# Substitutions in an antibody Fv designed against NrdH-redoxin

The target is NrdH-redoxin from Methanomicrobiales.

Target sequence: MGAGFIVYTLEFCPRCEILKEFLSNRQISYTIADMSSAKALTELRMNGVFVQEAPVLQSGKKFLTSKDLFTGDQVNEETVLQLC

Starting Fv, with VH and VL each numbered sequentially: VH: DVQLQESGPSLVKPSQTLSLTCSVTGDSDGFGSWSWIRKFPGNRLEYMGYVNVFGVTHYNPSLKSRISITRDTSKNQYYLDLNSVTTEDTATYYCANERHGYWGQGTLVTVSA VL: DIVLTQSPATLSVTPGNSVSLSCRASQSVSKHLHWYQQKSHESPRLLIKAASERLSGIPSRFSGSGSGTDFTLSINSVETEDFGMYFCQQTYLGVLTFGGGTKLEIK

Predicted starting complex, target first:
Amino acid sequence: MGAGFIVYTLEFCPRCEILKEFLSNRQISYTIADMSSAKALTELRMNGVFVQEAPVLQSGKKFLTSKDLFTGDQVNEETVLQLC
Amino acid sequence: DVQLQESGPSLVKPSQTLSLTCSVTGDSDGFGSWSWIRKFPGNRLEYMGYVNVFGVTHYNPSLKSRISITRDTSKNQYYLDLNSVTTEDTATYYCANERHGYWGQGTLVTVSA
Amino acid sequence: DIVLTQSPATLSVTPGNSVSLSCRASQSVSKHLHWYQQKSHESPRLLIKAASERLSGIPSRFSGSGSGTDFTLSINSVETEDFGMYFCQQTYLGVLTFGGGTKLEIK
């Protein structure tokens, strides 16, 4: 898997900010997809991701939901790093 | 162009519910949330809460027992209800989408007997 | 709650001079601090997002800097249209909060 992640975000999303900071602090490259846009929601739906919360982390064809990514407000570090 | 406009009563009696409507016109694709913010006399701003594209709400804890933010996406309207108002709720009320920097003009609501 | 403390409360300046406005957070907000201008009888206007990103249409004399807990809004060569209130806002954690504001007024 490459270094490129896609982080699906919403406005006013503390977990989104925590995830982005986690990735930035580890110098892991990512791009942002706006989960409030029709384009991003269509992409998630086409990949079988039917969630109503952010963030969602995509690495290639793999998707981790906010439920997968977090315990409370702490990033599940090993889960994310396994995708690197 | 996107425009946000607050509407509702300018005078509300103590103990009543303050109800405001935010009407949004123009292309709001990519708006992820709609916020309510108020400005008290003396220029203090207070963030009241928001509703997002999924209908999930977040409220300022200081208001949480009294506030309700709802939406009607078919009308592109967003509503603020603030219960049991007192004179301390006198303020100018704004609706906003902060990501895009859009704010309504604001509506002054006076709570007075 | 994250408390944002703005200083000074009032800043008097002669047009043409430069000023700096301070916003200090009680705990780190990373770069998720935003600056608003509000003139009398107007809605707040977003100037700077994410500490340093100037919005389209905002004059280049406005700039923002900082991260973590200490943030600065700088206005080079203040113009008469710049007088009014300036607020910082954090969107990082918890309830979103505003600073108490700095009033920029003519000296």

Nothing here is measured: all structures and effects on binding are computed predictions.

## 1. VL L96P

VL L96, in CDR-L3, rests against target F12. Taken on its own, VL L96P is predicted to favor binding, and this mutant becomes the parent, the design that receives further substitutions.

Proline keeps the F12 contact while the pose shifts. In CDR-H1, the VH backbone gives up its hydrogen bonds to target E11 and pairs with the backbone of target S36 and A38, and VH F31 meets target S37. Proline may restrict the shape of CDR-L3 and so reseat the Fv.

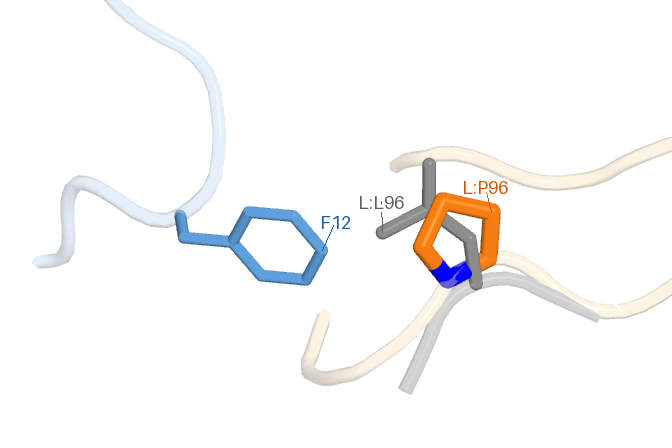
VL L96P beside target F12, with the old binder laid onto the new pose, the old side chain gray, the new one orange and the target blue. These views use one predicted model apiece and draw its polar contacts as dashes; the discussion ignores those that don't recur across predictions.

## 2. VH R99K

VH R99, in CDR-H3, forms a salt bridge with target D34, hydrogen-bonds to T9 and lies against E11. It is changed to lysine, and the predicted outcome for binding is a steep decline.

The mutant cannot be placed reliably on the target, and the parent stands. Lysine preserves the charge, so this parent may depend on arginine's longer reach or broader hydrogen-bonding group.

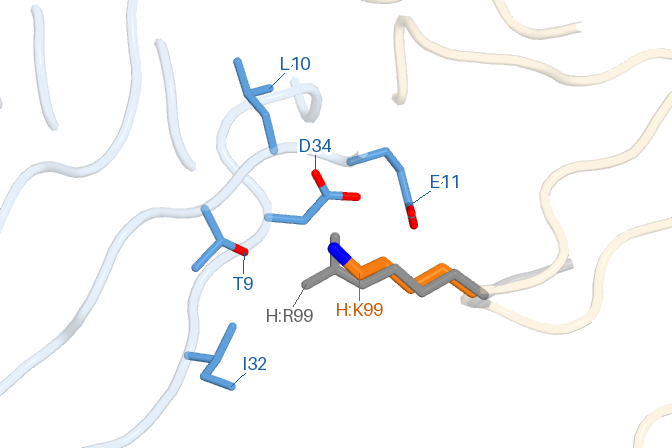
VH R99K with target T9, L10, E11, I32 and D34.

## 3. VH S33T

VH S33, in CDR-H1, only grazes target S36. Carrying VH S33T, the modelled complex appears less stable than the parent, so serine stays.

No dependable pose emerges. Threonine retains the hydroxyl but adds a methyl branch that might crowd the loop, although so slight an original contact explains little.

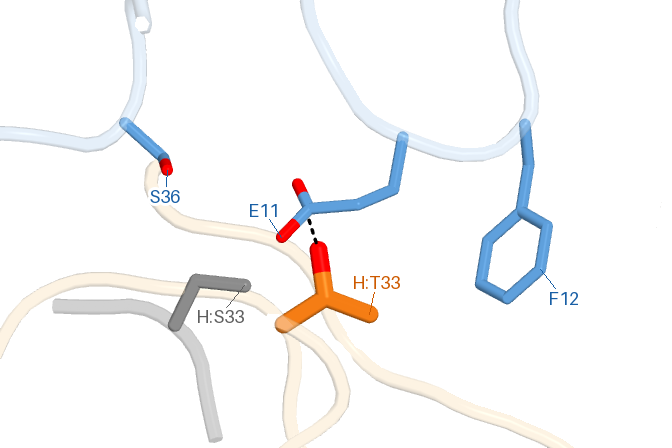
VH S33T with target E11, F12 and S36.

## 4. VH F54W

VH F54, in CDR-H2, sits against a largely nonpolar patch formed by target L10, M35, L41 and Q52. The VH F54W mutant is expected to be far less able to bind the target and is set aside.

Its position on the target is uncertain. Tryptophan is also aromatic, but its fused rings may be the wrong shape for a site that accommodates phenylalanine.

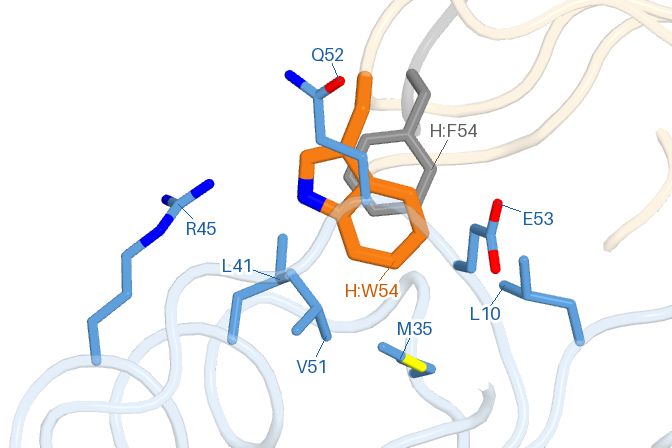
VH F54W among target residues including L10, M35, L41 and Q52.

## 5. VL L93S/V95G

In the parent's CDR-L3, VL L93 has no lasting target contact, while VL V95 touches target F12. For the binder carrying VL L93S/V95G, predicted association is favored over the parent, and both substitutions are carried forward.

VL S93 now meets target P14, whereas VL G95 makes no persistent contact. The pose shifts again: VH D29 bonds to the target A38 backbone, and the backbones of VH G30 and S33 regain bonds to target S36 and E11, respectively. The CDR-H1 contacts gained with VL L96P disappear. Smaller residues may let CDR-L3 settle more comfortably, but neither substitution can be credited alone.

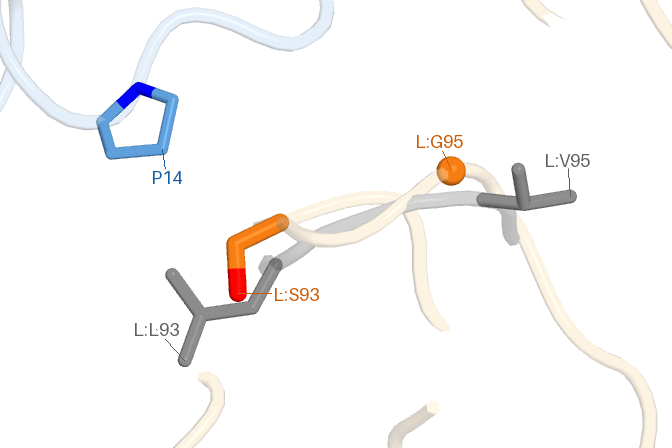
VL L93S/V95G near target P14, with the old binder laid onto the new pose.

## 6. VH F54Y/VL P96L

VH F54 contacts target L10, M35, L41 and Q52, and VL P96 contacts target F12. After VH F54Y/VL P96L, predicted binding is sharply reduced, and neither is kept.

The mutant has no trustworthy pose. Tyrosine may push a hydroxyl into nonpolar surroundings, and restoring leucine may undo a useful loop shape, but the two effects cannot be separated.

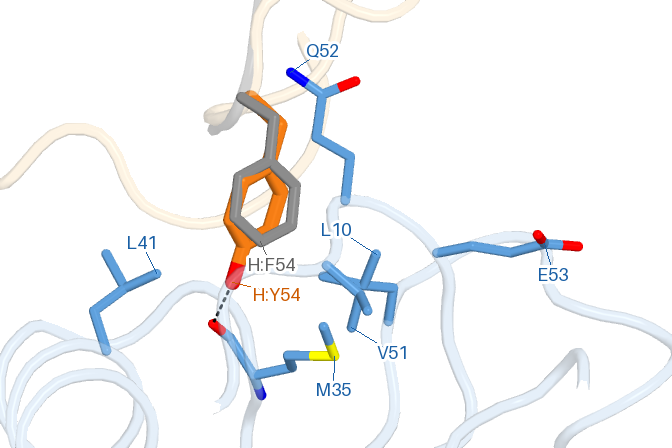
VH F54Y among target residues including L10, M35, L41 and Q52.

## 7. VH F54I

This mutant places isoleucine where VH F54 meets target L10, M35, L41 and Q52. By itself, VH F54I is predicted to disfavor binding strongly, so the parent is retained.

The binding geometry is unresolved. Hydrophobicity alone seems insufficient, perhaps because a short, branched side chain cannot cover the surface that a flat ring does.

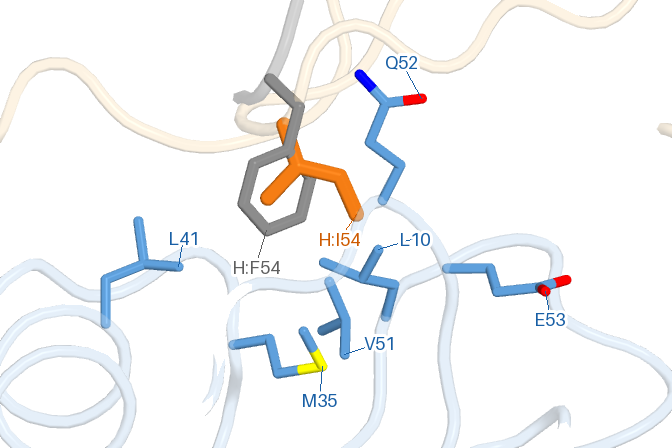
VH F54I with target L10, M35, L41, V51, Q52 and E53.

## 8. VH F54M

VH F54, on the same target patch, is changed to methionine. The computed outcome for binding is a large decline, and phenylalanine stays.

Again no reliable pose results. Methionine is nonpolar and flexible enough to adapt, which suggests that the rigid, flat shape of the phenyl ring matters.

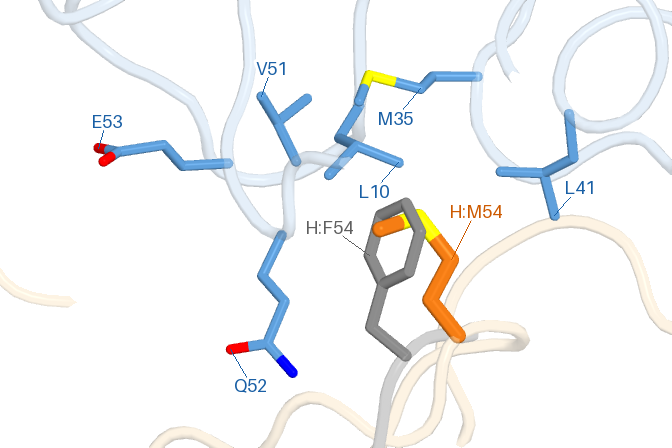
VH F54M with target L10, M35, L41, V51, Q52 and E53.

## 9. VH R99K

In the current parent, VH R99 lies against target E11, forms salt bridges with E11 and D34, and hydrogen-bonds to S36. Carrying VH R99K, the modelled complex appears about as stable as the parent, which is kept.

Lysine still touches target E11 and bridges to D34, though the E11 salt bridge and S36 bond are lost. The same substitution is heavily penalized in mutant 2, so tolerance probably depends on the pose that accompanies VL L93S/V95G.

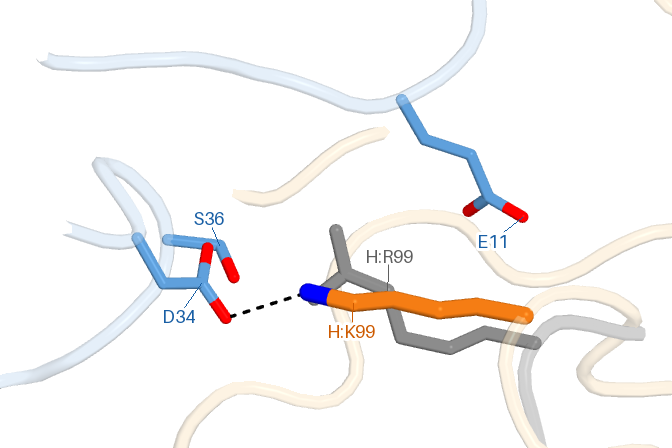
VH R99K with target E11, D34 and S36.

## 10. VH V53Y

VH V53, in CDR-H2, rests against target S36. The VH V53Y mutant is predicted to be much less able to bind the target and is discarded.

Its contacts cannot be assigned with confidence. A large ring may not fit where valine does, and could dislodge neighboring VH F54.

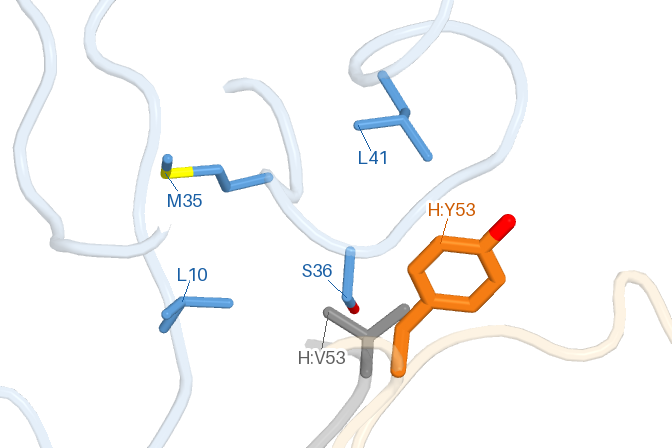
VH V53Y with target L10, M35, S36 and L41.

## 11. VL G94H

VL G94, in CDR-L3, makes no sustained contact with the target. With VL G94H, computed association is favored over the parent, and this mutant takes its place.

Histidine hydrogen-bonds to the backbone of target F12 and lies against P14. VL S93 loses its own contact with P14, and VH G30 its bond to target S36. The imidazole probably outweighs these losses by supplying both a polar group and a packing surface where glycine has no side chain.

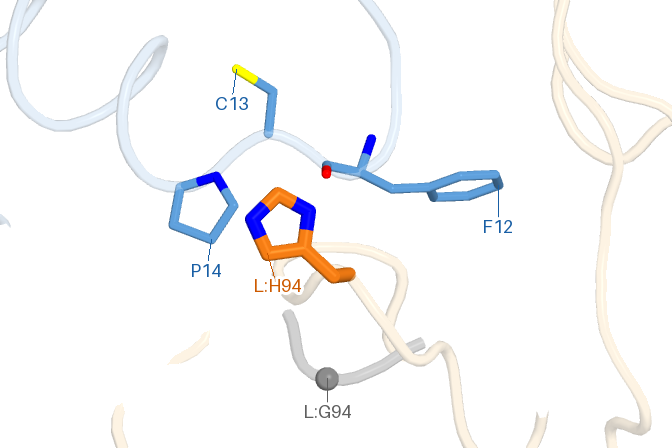
VL G94H with target F12, C13 and P14.

## 12. VH G101E/VL H32Q

VH G101, in CDR-H3, has no regular target contact, while VL H32, in CDR-L1, touches and hydrogen-bonds to target E17. After VH G101E/VL H32Q, binding is predicted to fall greatly, and the parent stands.

No credible pose is available. Glutamate might distort CDR-H3 or be repelled by this acidic part of the target, but this pair does not show which substitution is responsible.

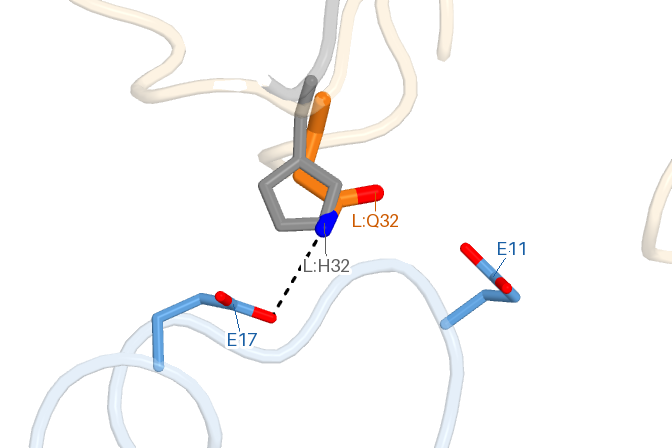
VL H32Q with target E11 and E17.

## 13. VH Y50R

VH Y50, in CDR-H2, lies against target F12. Taken alone, VH Y50R is predicted to disfavor binding and is not adopted.

Arginine still reaches F12, but VH S33 no longer does, and the hydrogen bonds from VH D29 to target A38 and from VH R99 to target S36 vanish. An aromatic ring probably supports F12 better than a flexible, charged chain.

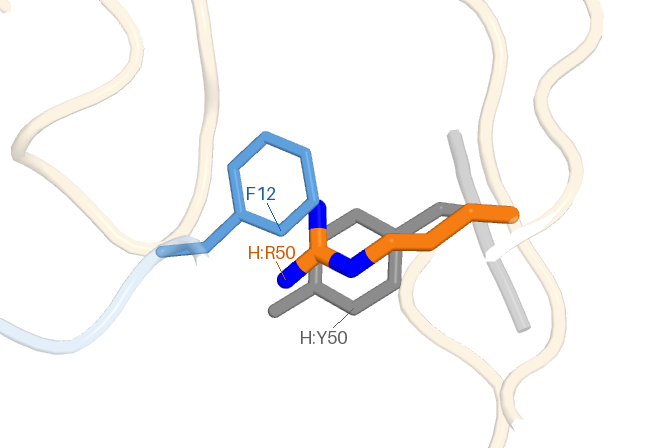
VH Y50R beside target F12.

## 14. VH R99H

VH R99, which pairs with target E11 and D34 and hydrogen-bonds to S36, is changed to histidine. The predicted outcome for binding is a severe decline, so arginine remains.

Histidine hydrogen-bonds to both acidic residues and still touches E11, but forms no salt bridge. VH D29 also loses target A38, and VH S33 loses target F12. A shorter, mostly neutral side chain seems a poor substitute for a long cation here.

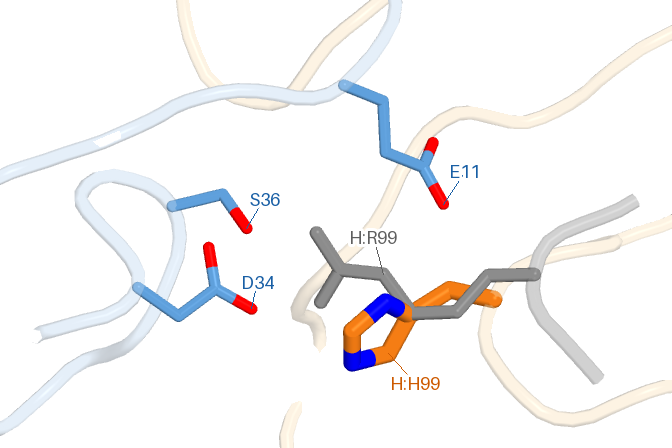
VH R99H with target E11, D34 and S36.

## 15. VH H58Y/VL H32Q

VH H58, in CDR-H2, has no consistent target contact, and VL H32 touches and hydrogen-bonds to target E17. Carrying VH H58Y/VL H32Q, the modelled complex appears roughly as stable as the parent, which is retained.

VH Y58 likewise finds no steady partner, while glutamine preserves both interactions with E17. VH R99 gains a backbone hydrogen bond to target E11, and VH S33 loses target F12. This tolerance points toward VH G101E as the liability in mutant 12, although neither pair isolates it.

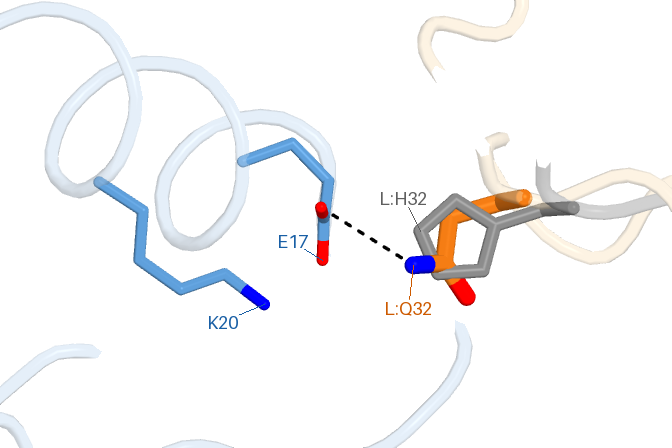
VL H32Q with target E17 and K20.

## The resulting design

The best design overall is mutant 11, which carries VL L93S/G94H/V95G/L96P and an unchanged VH. It is predicted to bind far better than the starting Fv, with moderate confidence in the modelled interface.

Final sequence: VH: DVQLQESGPSLVKPSQTLSLTCSVTGDSDGFGSWSWIRKFPGNRLEYMGYVNVFGVTHYNPSLKSRISITRDTSKNQYYLDLNSVTTEDTATYYCANERHGYWGQGTLVTVSA VL: DIVLTQSPATLSVTPGNSVSLSCRASQSVSKHLHWYQQKSHESPRLLIKAASERLSGIPSRFSGSGSGTDFTLSINSVETEDFGMYFCQQTYSHGPTFGGGTKLEIK

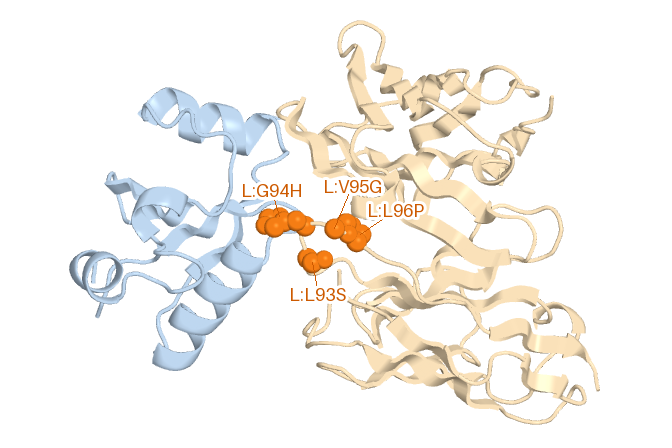
The whole final complex, with the target pale blue, the binder pale orange and side chains that differ from the start as orange spheres.

## What the target asks of a binder

The predictions favor phenylalanine at VH 54, against target L10, M35, L41 and Q52, and a long, positive side chain at VH 99, beside target E11 and D34. Arginine is the safer choice there, since lysine matches it in only one of two backgrounds.

Target F12 is surrounded by VH S33 and Y50 and VL T91 and P96, with tyrosine preferred to arginine at VH 50. All the predicted gains come from CDR-L3: proline at VL 96, serine and glycine together at VL 93 and 95, and histidine at VL 94 to engage the target F12 backbone and P14. Target E17 is met by VL Y92 and a hydrogen-bonding residue at VL 32, either histidine or, apparently, glutamine.

The predictions argue against tryptophan or aliphatic residues at VH 54, histidine at VH 99, and added bulk at VH 33 or 53. Tyrosine at VH 54 and glutamate at VH 101 are also suspect, though each is tested only in a pair.